The target is an AHH domain-containing protein, shown here as a sequence that may be just one of its domains: MTLPTSAEVLLANAERKDYNHRRSLSTNVTKATSQARPADVCAHHIVALRDIEAENSRLLLFVWGIGINDADNGVFLPRYGKGLPGYPDAAHHSPHHAATYHLTVFYQLSRATEVESGRVRLRSIKSQLLSGVLTL

The starting design is a 63-residue minibinder: VSDEELERIFERSERIAEEKSGSPLALILYATASFARKHLSEMDEEIREGFREILESLIEKLE

Backbone model:
């Protein structure tokens, strides 16, 4: 399958190894919310940067024109044993994601028909993570 | 929806995606069928029905 040129650019950007993607994501989230990064959090990619199980979710983003470090693909989650102010039930960041997490993300994104509905679904997944309905 | 019904839809999806190669929708159809097939054993009935509906909708748009 041949990717559109714009999707190829976004894929190549995500594959850069000499680039601090997590810092870029964090910056984009703070800019979008106009709020500083909370203490004791990790910037979490809703669609994972590297995991093979997120490969098809990444394709959806890139076909829609959403970059991997887009603010809508990011959320601050507390490190294990820490709290997130305003979100007492937020999912804790984990280095390992269950296969069911990646299934849930792809399924919810796959129901979108275009970029704007894709962004709405990313925001819904973000809310699910912040409420603890979805965990890693 | 049965595993046999889903497998028929997966096969049809991949065939149509190859025939319509070059379309963004064909890429999405292929990626969705490929994902659903890989994760079939992890799906409950609601998710199975959801993917059937998604795949048939994408096929209809491409045909």
């Amino acid at each position: 399958m041949t990717l559109p040129t714009s999707a190829e650019v976004l894929l190549a950007n995500a594959e850069r190894k000499d680039y601090n993607h997590r810092r870029s994501l964090s910056t984009n989230v703070t800019k979008a919310t106009s709020q500083a990064r909370p203490a004791d959090v990790c910037a979490h990619h809703i669609v994972a940067l590297r995991d093979i199980e997120a490969e098809n979710s990444r394709l959806l983003l890139f076909v829609w024109g959403i970059g991997i470090n887009d603010a809508d693909n990011g959320v601050f989650l507390p490190r294990y044993g820490k709290g997130l102010p305003g979100y007492p039930d937020a999912a804790h960041h984990s280095p390992h994601h269950a296969a069911t997490y990646h299934l849930t993300v792809f399924y919810q994104l796959s129901r979108a028909t275009e970029v704007e509905s894709g962004r709405v679904r990313l925001r819904s997944i973000k809310s699910q993570l912040l409420s603890g309905v979805l965990t890693l | 929806v049965s595993d046999e019904e889903l497998e028929r839809i997966f096969e049809r999806s991949e065939r149509i995606a190859e025939e319509k190669s070059g379309s963004p929708l064909a890429l999405i159809l292929y990626a969705t069928a490929s994902f659903a097939r890989k994760h079939l054993s992890e799906m409950d009935e609601e998710i199975r029905e959801g993917f059937r509906e998604i795949l048939e909708s994408l096929i209809e748009k491409l045909e």

The site comprises helical target residues, including Asn56, Leu59, Leu60, Val63, Leu103, Phe106, Tyr107, Ser110 and Arg111, along with the N-terminal loop from Met1 to Pro4. The binder meets it mainly through hydrophobic side chains on its second and third helices. All structures and outcomes here are computed predictions, untested by experiment. Each variant carries one substitution in the binder and is compared with the parent sequence, the best design up to that point.

## Ser21→Ile

Ser21, in a binder loop, grazes the target's Met1. Against the target, Ser21→Ile makes for a worse predicted binder and is discarded. Isoleucine only brushes target Thr2, and the backbone hydrogen bond from binder Ala31 to target Asn56 disappears. A bulkier, nonpolar residue may sit poorly in this loop.

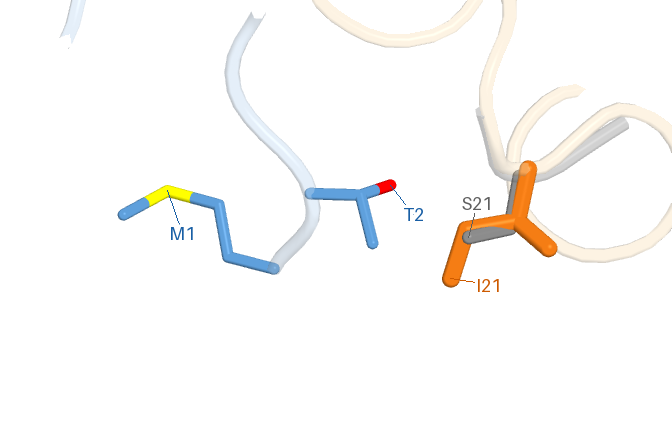
Ser21→Ile beside target Met1 and Thr2, with the old side chain gray, the new one orange and the target's residues blue. Dashes in these pictures mark polar contacts in a single prediction; the text goes by what most predictions agree on, which may be fewer bonds.

## Thr32→Lys

Thr32, on the binder's second helix, lies against target Phe106. With Thr32→Lys, predicted affinity falls sharply, and the parent sequence stays. No reliable binding arrangement emerges, so the cause is uncertain, but a long, charged side chain plausibly fits badly beside this aromatic ring.

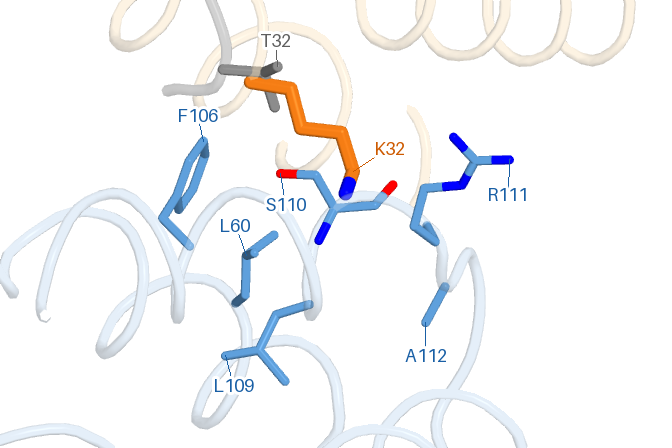
Thr32→Lys with target Leu60, Phe106 and Leu109 to Ala112.

## Ile28→Arg

Ile28, also on the second helix, rests on target Leu60 and Val63. Predicted binding improves after Ile28→Arg, and this variant becomes the parent sequence. Arginine contacts target Thr113 and hydrogen-bonds to the backbone of Ala112 and Thr113. Reaching these polar groups probably outweighs the loss of contact between binder Ile54 and target Tyr107.

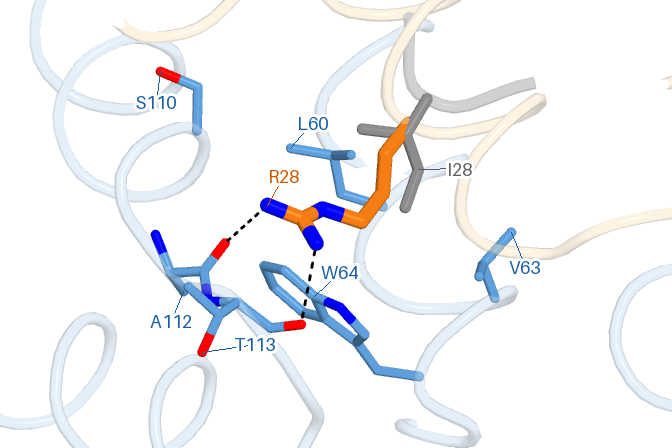
Ile28→Arg with target Leu60, Val63, Trp64, Ser110, Ala112 and Thr113.

## Phe35→Trp

From the second helix, Phe35 nestles among target Asn56, Leu103 and Phe106. Phe35→Trp is predicted to impair binding severely and is dropped. The complex cannot be modelled with confidence; one possibility is that the larger indole ring does not fit.

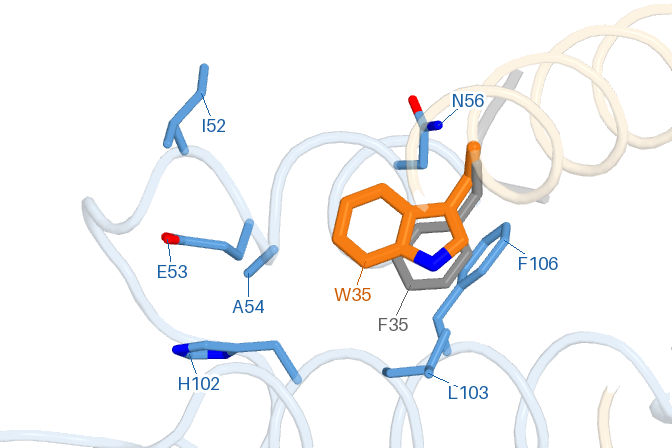
Phe35→Trp with target residues including Asn56, His102, Leu103 and Phe106.

## Ile54→Val

Ile54, on the binder's third helix, touches target Ser110 and Arg111. The Ile54→Val change increases predicted affinity and is carried forward. Valine keeps only the Arg111 contact, but that arginine gains a salt bridge with binder Glu53 and a hydrogen bond to the backbone of binder Gly50. Binder Ser34 also hydrogen-bonds to target Asn56. The shorter side chain may give Arg111 room to settle against the helix.

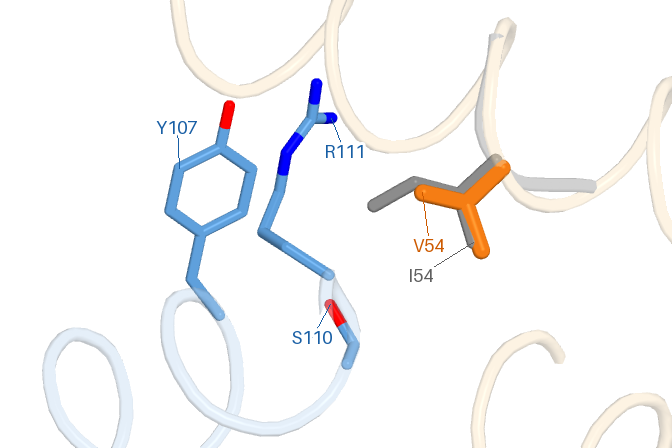
Ile54→Val with target Tyr107, Ser110 and Arg111.

## Tyr30→Trp

Tyr30, on the second helix, leans on target Met1. For Tyr30→Trp, the model expects binding to rise, and the substitution joins the parent sequence. Tryptophan retains Met1, perhaps offering its flexible side chain a broader surface. Binder Ala31 shifts its packing from target Leu59 to Asn56, while binder Ser21 loses a hydrogen bond to target Thr2 and binder Leu27 leaves target Pro4. These mixed changes do not clearly explain the gain.

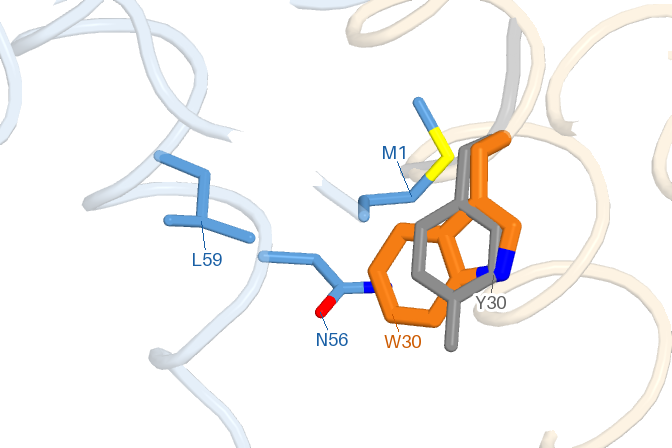
Tyr30→Trp with target Met1, Asn56 and Leu59.

## Ser34→Ala

Ser34, on the second helix, hydrogen-bonds to target Asn56. Ser34→Ala makes for a far worse predicted binder and is rejected. Alanine, having no hydroxyl, merely skims Asn56. Binder Ala31 loses its backbone bond to the same residue, and binder Met43 parts from target Leu103. The polar contact apparently helps hold this helix in position.

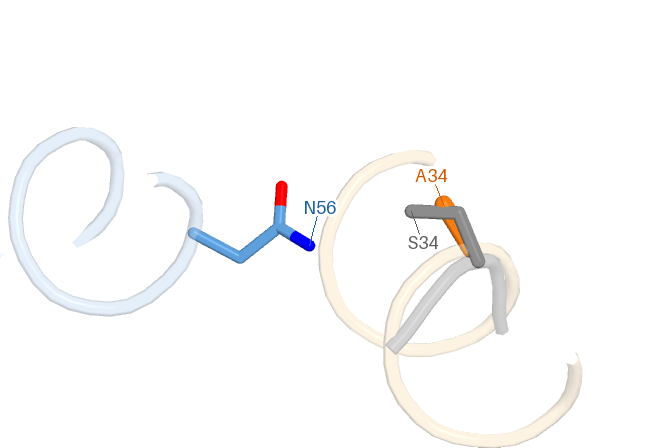
Ser34→Ala beside target Asn56.

## Ser21→Trp

In the current parent sequence, Ser21 hydrogen-bonds to the backbone of target Thr2. Modified by Ser21→Trp, the binder loses predicted affinity, so serine stays. Tryptophan finds no stable contact with the target. Together with the isoleucine variant, this suggests that the loop prefers a small polar residue.

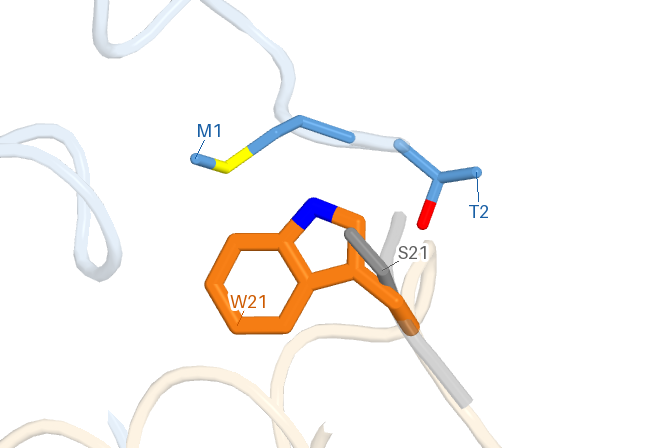
Ser21→Trp with target Met1 and Thr2.

## Leu27→Trp

Leu27, on the second helix, sits against target Met1, Leu3 and Val63. Predicted binding deteriorates greatly after Leu27→Trp, which is set aside. Tryptophan keeps those partners and adds target Leu59. However, binder Arg28 leaves target Thr113 for the backbone of Ser110, and binder Ala31 stops packing against target Asn56. The large ring probably displaces its neighbors, so added contact need not mean a better fit.

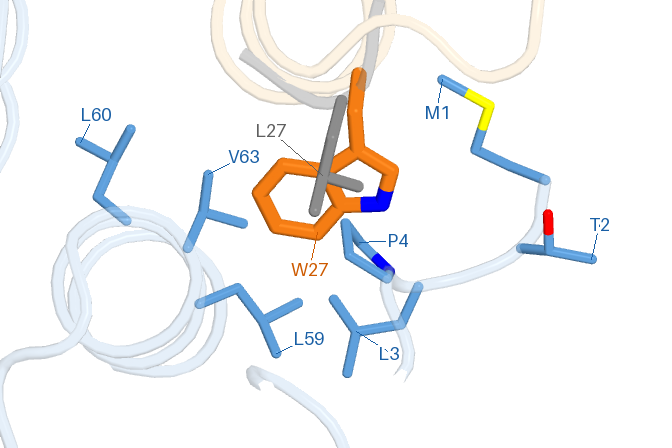
Leu27→Trp with target Met1 to Pro4, Leu59, Leu60 and Val63.

## Ala17→Lys

Ala17, on the binder's first helix, contacts target Met1. Ala17→Lys is predicted to weaken binding greatly and is not kept. Lysine still touches Met1, so the contacts leave the drop unexplained. Its length or charge may be unwelcome here.

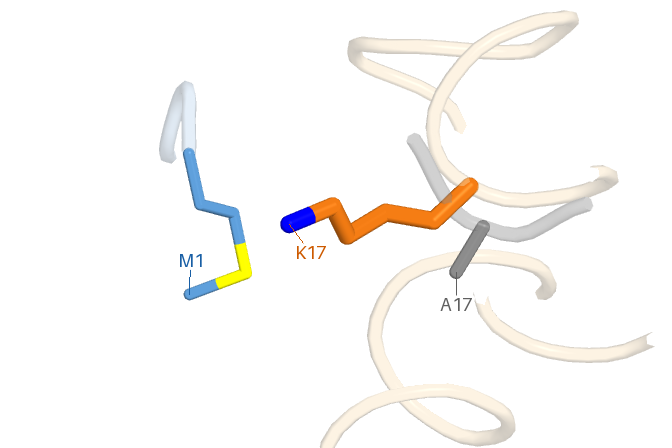
Ala17→Lys beside target Met1.

## Phe35→Val

Phe35 still occupies the space between target Asn56, Leu103 and Phe106. The Phe35→Val change strongly decreases predicted affinity, and phenylalanine remains. Valine no longer reaches Leu103, which trades binder Met43 for His39 and Phe51. Binder Ala31 and Ser34 both lose their hydrogen bonds to target Asn56. Since larger and smaller replacements both fare badly, phenylalanine seems well matched to this space.

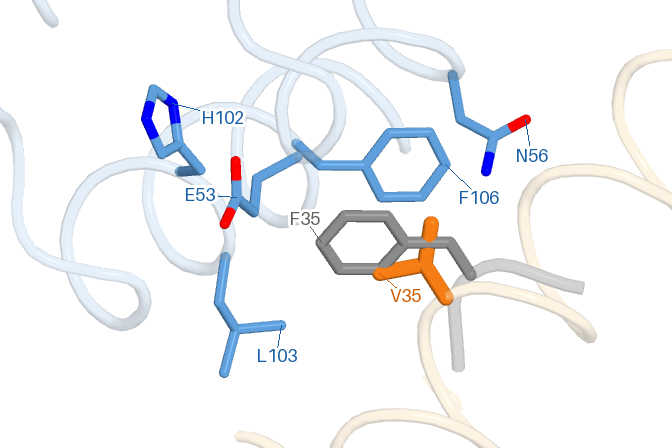
Phe35→Val with target Glu53, Asn56, His102, Leu103 and Phe106.

## Glu42→Asp

Glu42, at the end of the second helix, lightly touches target Ala99 and Leu103. For Glu42→Asp, the model expects binding to hold about level, and the parent sequence is unchanged. Aspartate keeps the charge and just brushes Leu103, consistent with a peripheral position that contributes little.

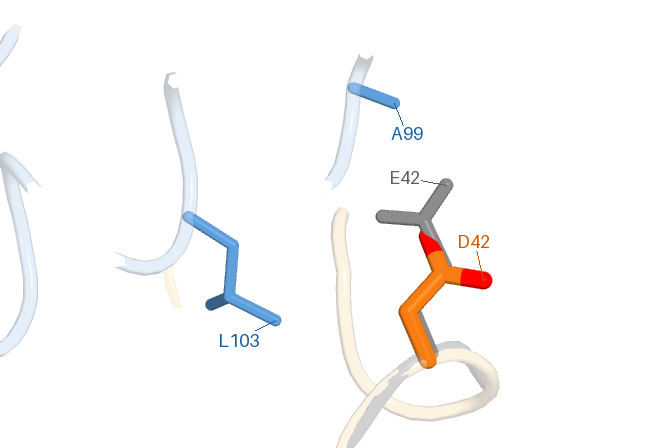
Glu42→Asp with target Ala99 and Leu103.

## Leu27→Val

Leu27 remains in contact with target Met1, Leu3 and Val63. Leu27→Val makes for a better predicted binder, which becomes the parent sequence. Valine gives up Met1 but retains the other partners. Binder Ser21 regains its hydrogen bond to target Thr2, Gly22 pairs backbone to backbone with Thr2, and Pro24 settles against target Pro4. In contrast to tryptophan, a smaller side chain seems to let the target's N-terminus lie closer to the binder.

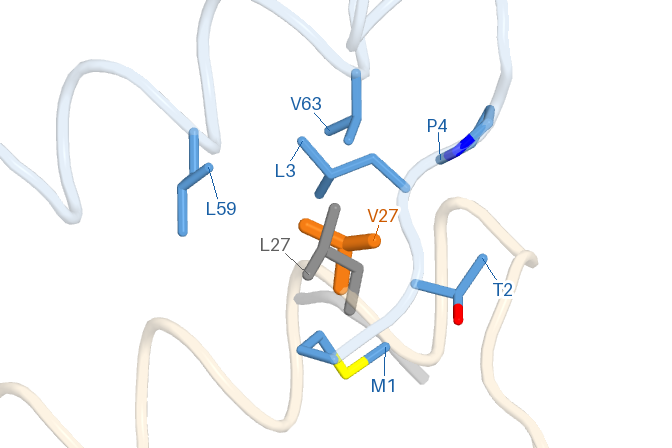
Leu27→Val with target Met1 to Pro4, Leu59 and Val63.

## Ser34→Asp

Ser34 offers its hydroxyl to target Asn56. With Ser34→Asp, predicted affinity holds roughly steady, so serine is retained. Aspartate also hydrogen-bonds to Asn56. Set beside the alanine variant, this implies that the bond matters more than which residue supplies it.

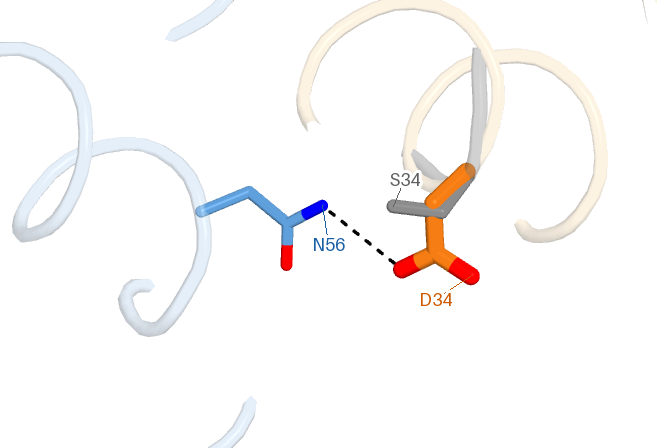
Ser34→Asp beside target Asn56.

## Ser23→Thr

Ser23, in the loop before the second helix, makes glancing contact with target Pro4. Predicted binding remains comparable after Ser23→Thr, which is not adopted. Threonine touches Pro4 just as lightly, and its extra methyl group appears to add nothing.

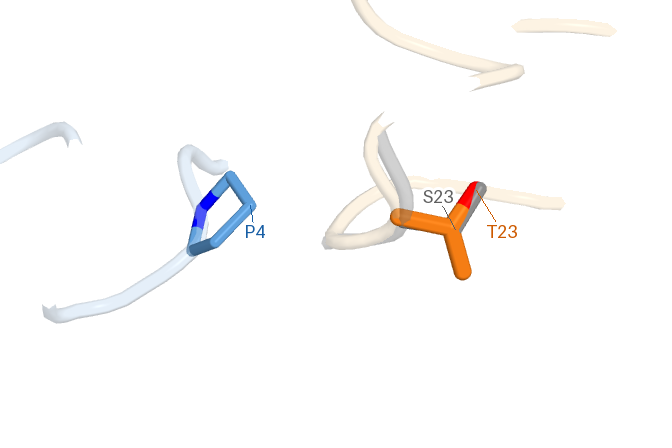
Ser23→Thr beside target Pro4.

## Ile47→Glu

Ile47, on the third helix, lies against target Tyr107. Ile47→Glu makes little predicted difference to binding, and isoleucine stays. Glutamate contacts Tyr107 and also target Leu103, which binder Phe51 now touches too. Its methylene groups may supply the packing while the charged tip stays exposed to water.

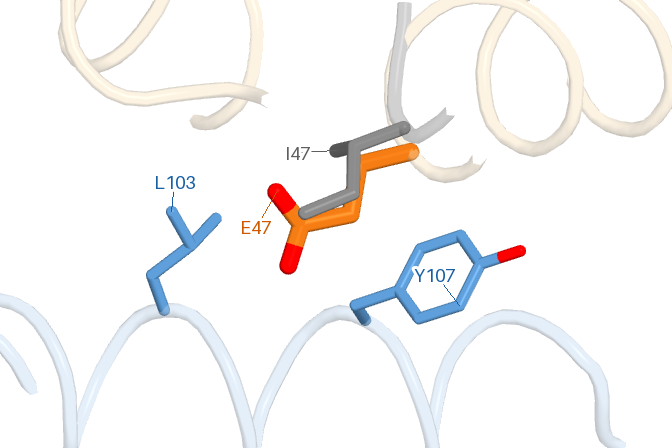
Ile47→Glu with target Leu103 and Tyr107.

## Ala17→Ser

In this parent sequence, Ala17 only grazes target Met1. The Ala17→Ser change leaves predicted affinity about the same and is not carried forward. Serine likewise skims Met1, though binder Met43 loses contact with target Leu103. Given the lysine variant, this position seems to tolerate a small polar group but not a long, positively charged one.

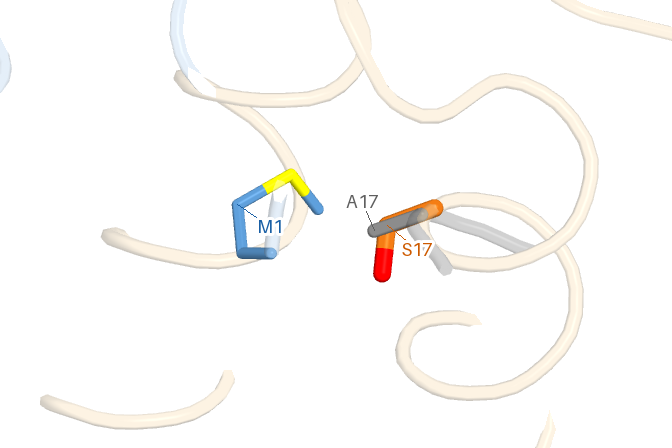
Ala17→Ser beside target Met1.

## What the predictions favor

The best design combines Leu27→Val, Ile28→Arg, Tyr30→Trp and Ile54→Val: VSDEELERIFERSERIAEEKSGSPLAVRLWATASFARKHLSEMDEEIREGFREVLESLIEKLE

It is predicted to bind far better than the starting design, and its interface is modelled with confidence.

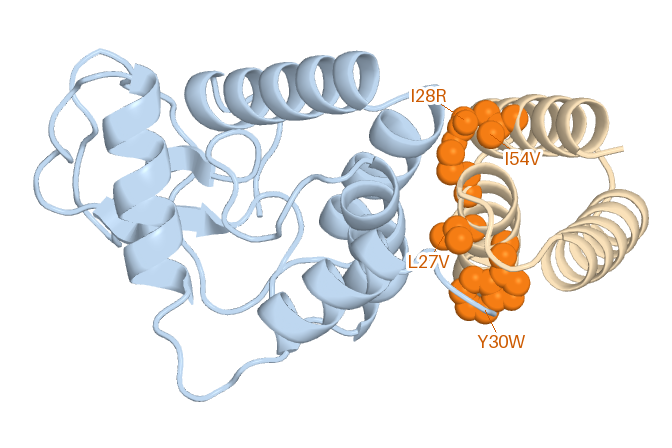
The final complex, with the target pale blue, the binder pale orange and side chains that differ from the start as orange spheres.

The predictions favor a binder whose second helix carries closely fitted side chains. Phe35 fills the space among target Asn56, Leu103 and Phe106, with compact Thr32 alongside Phe106. A small hydrophobic residue at binder position 27 meets target Leu3 and Val63, while the broad ring of Trp30 covers target Met1 and Leu59. On the third helix, Phe51 lies against target Phe106 and Tyr107, and a short side chain at position 54 accommodates target Arg111.

Polar partners complete the interface. Target Asn56 is best served by the binder's Ala31 backbone and a hydrogen-bonding side chain at position 34. Binder Arg28 reaches the backbone of target Ala112 and Thr113, Glu53 pairs with target Arg111, and Ser21 and Gly22 hold target Thr2. Binder positions 23, 42 and 47 tolerate the substitutions tried. The predictions argue against lysine at binder positions 17 and 32, bulky hydrophobic residues at 21, tryptophan at 27, enlarging or shrinking Phe35, and removing the hydrogen bond at 34.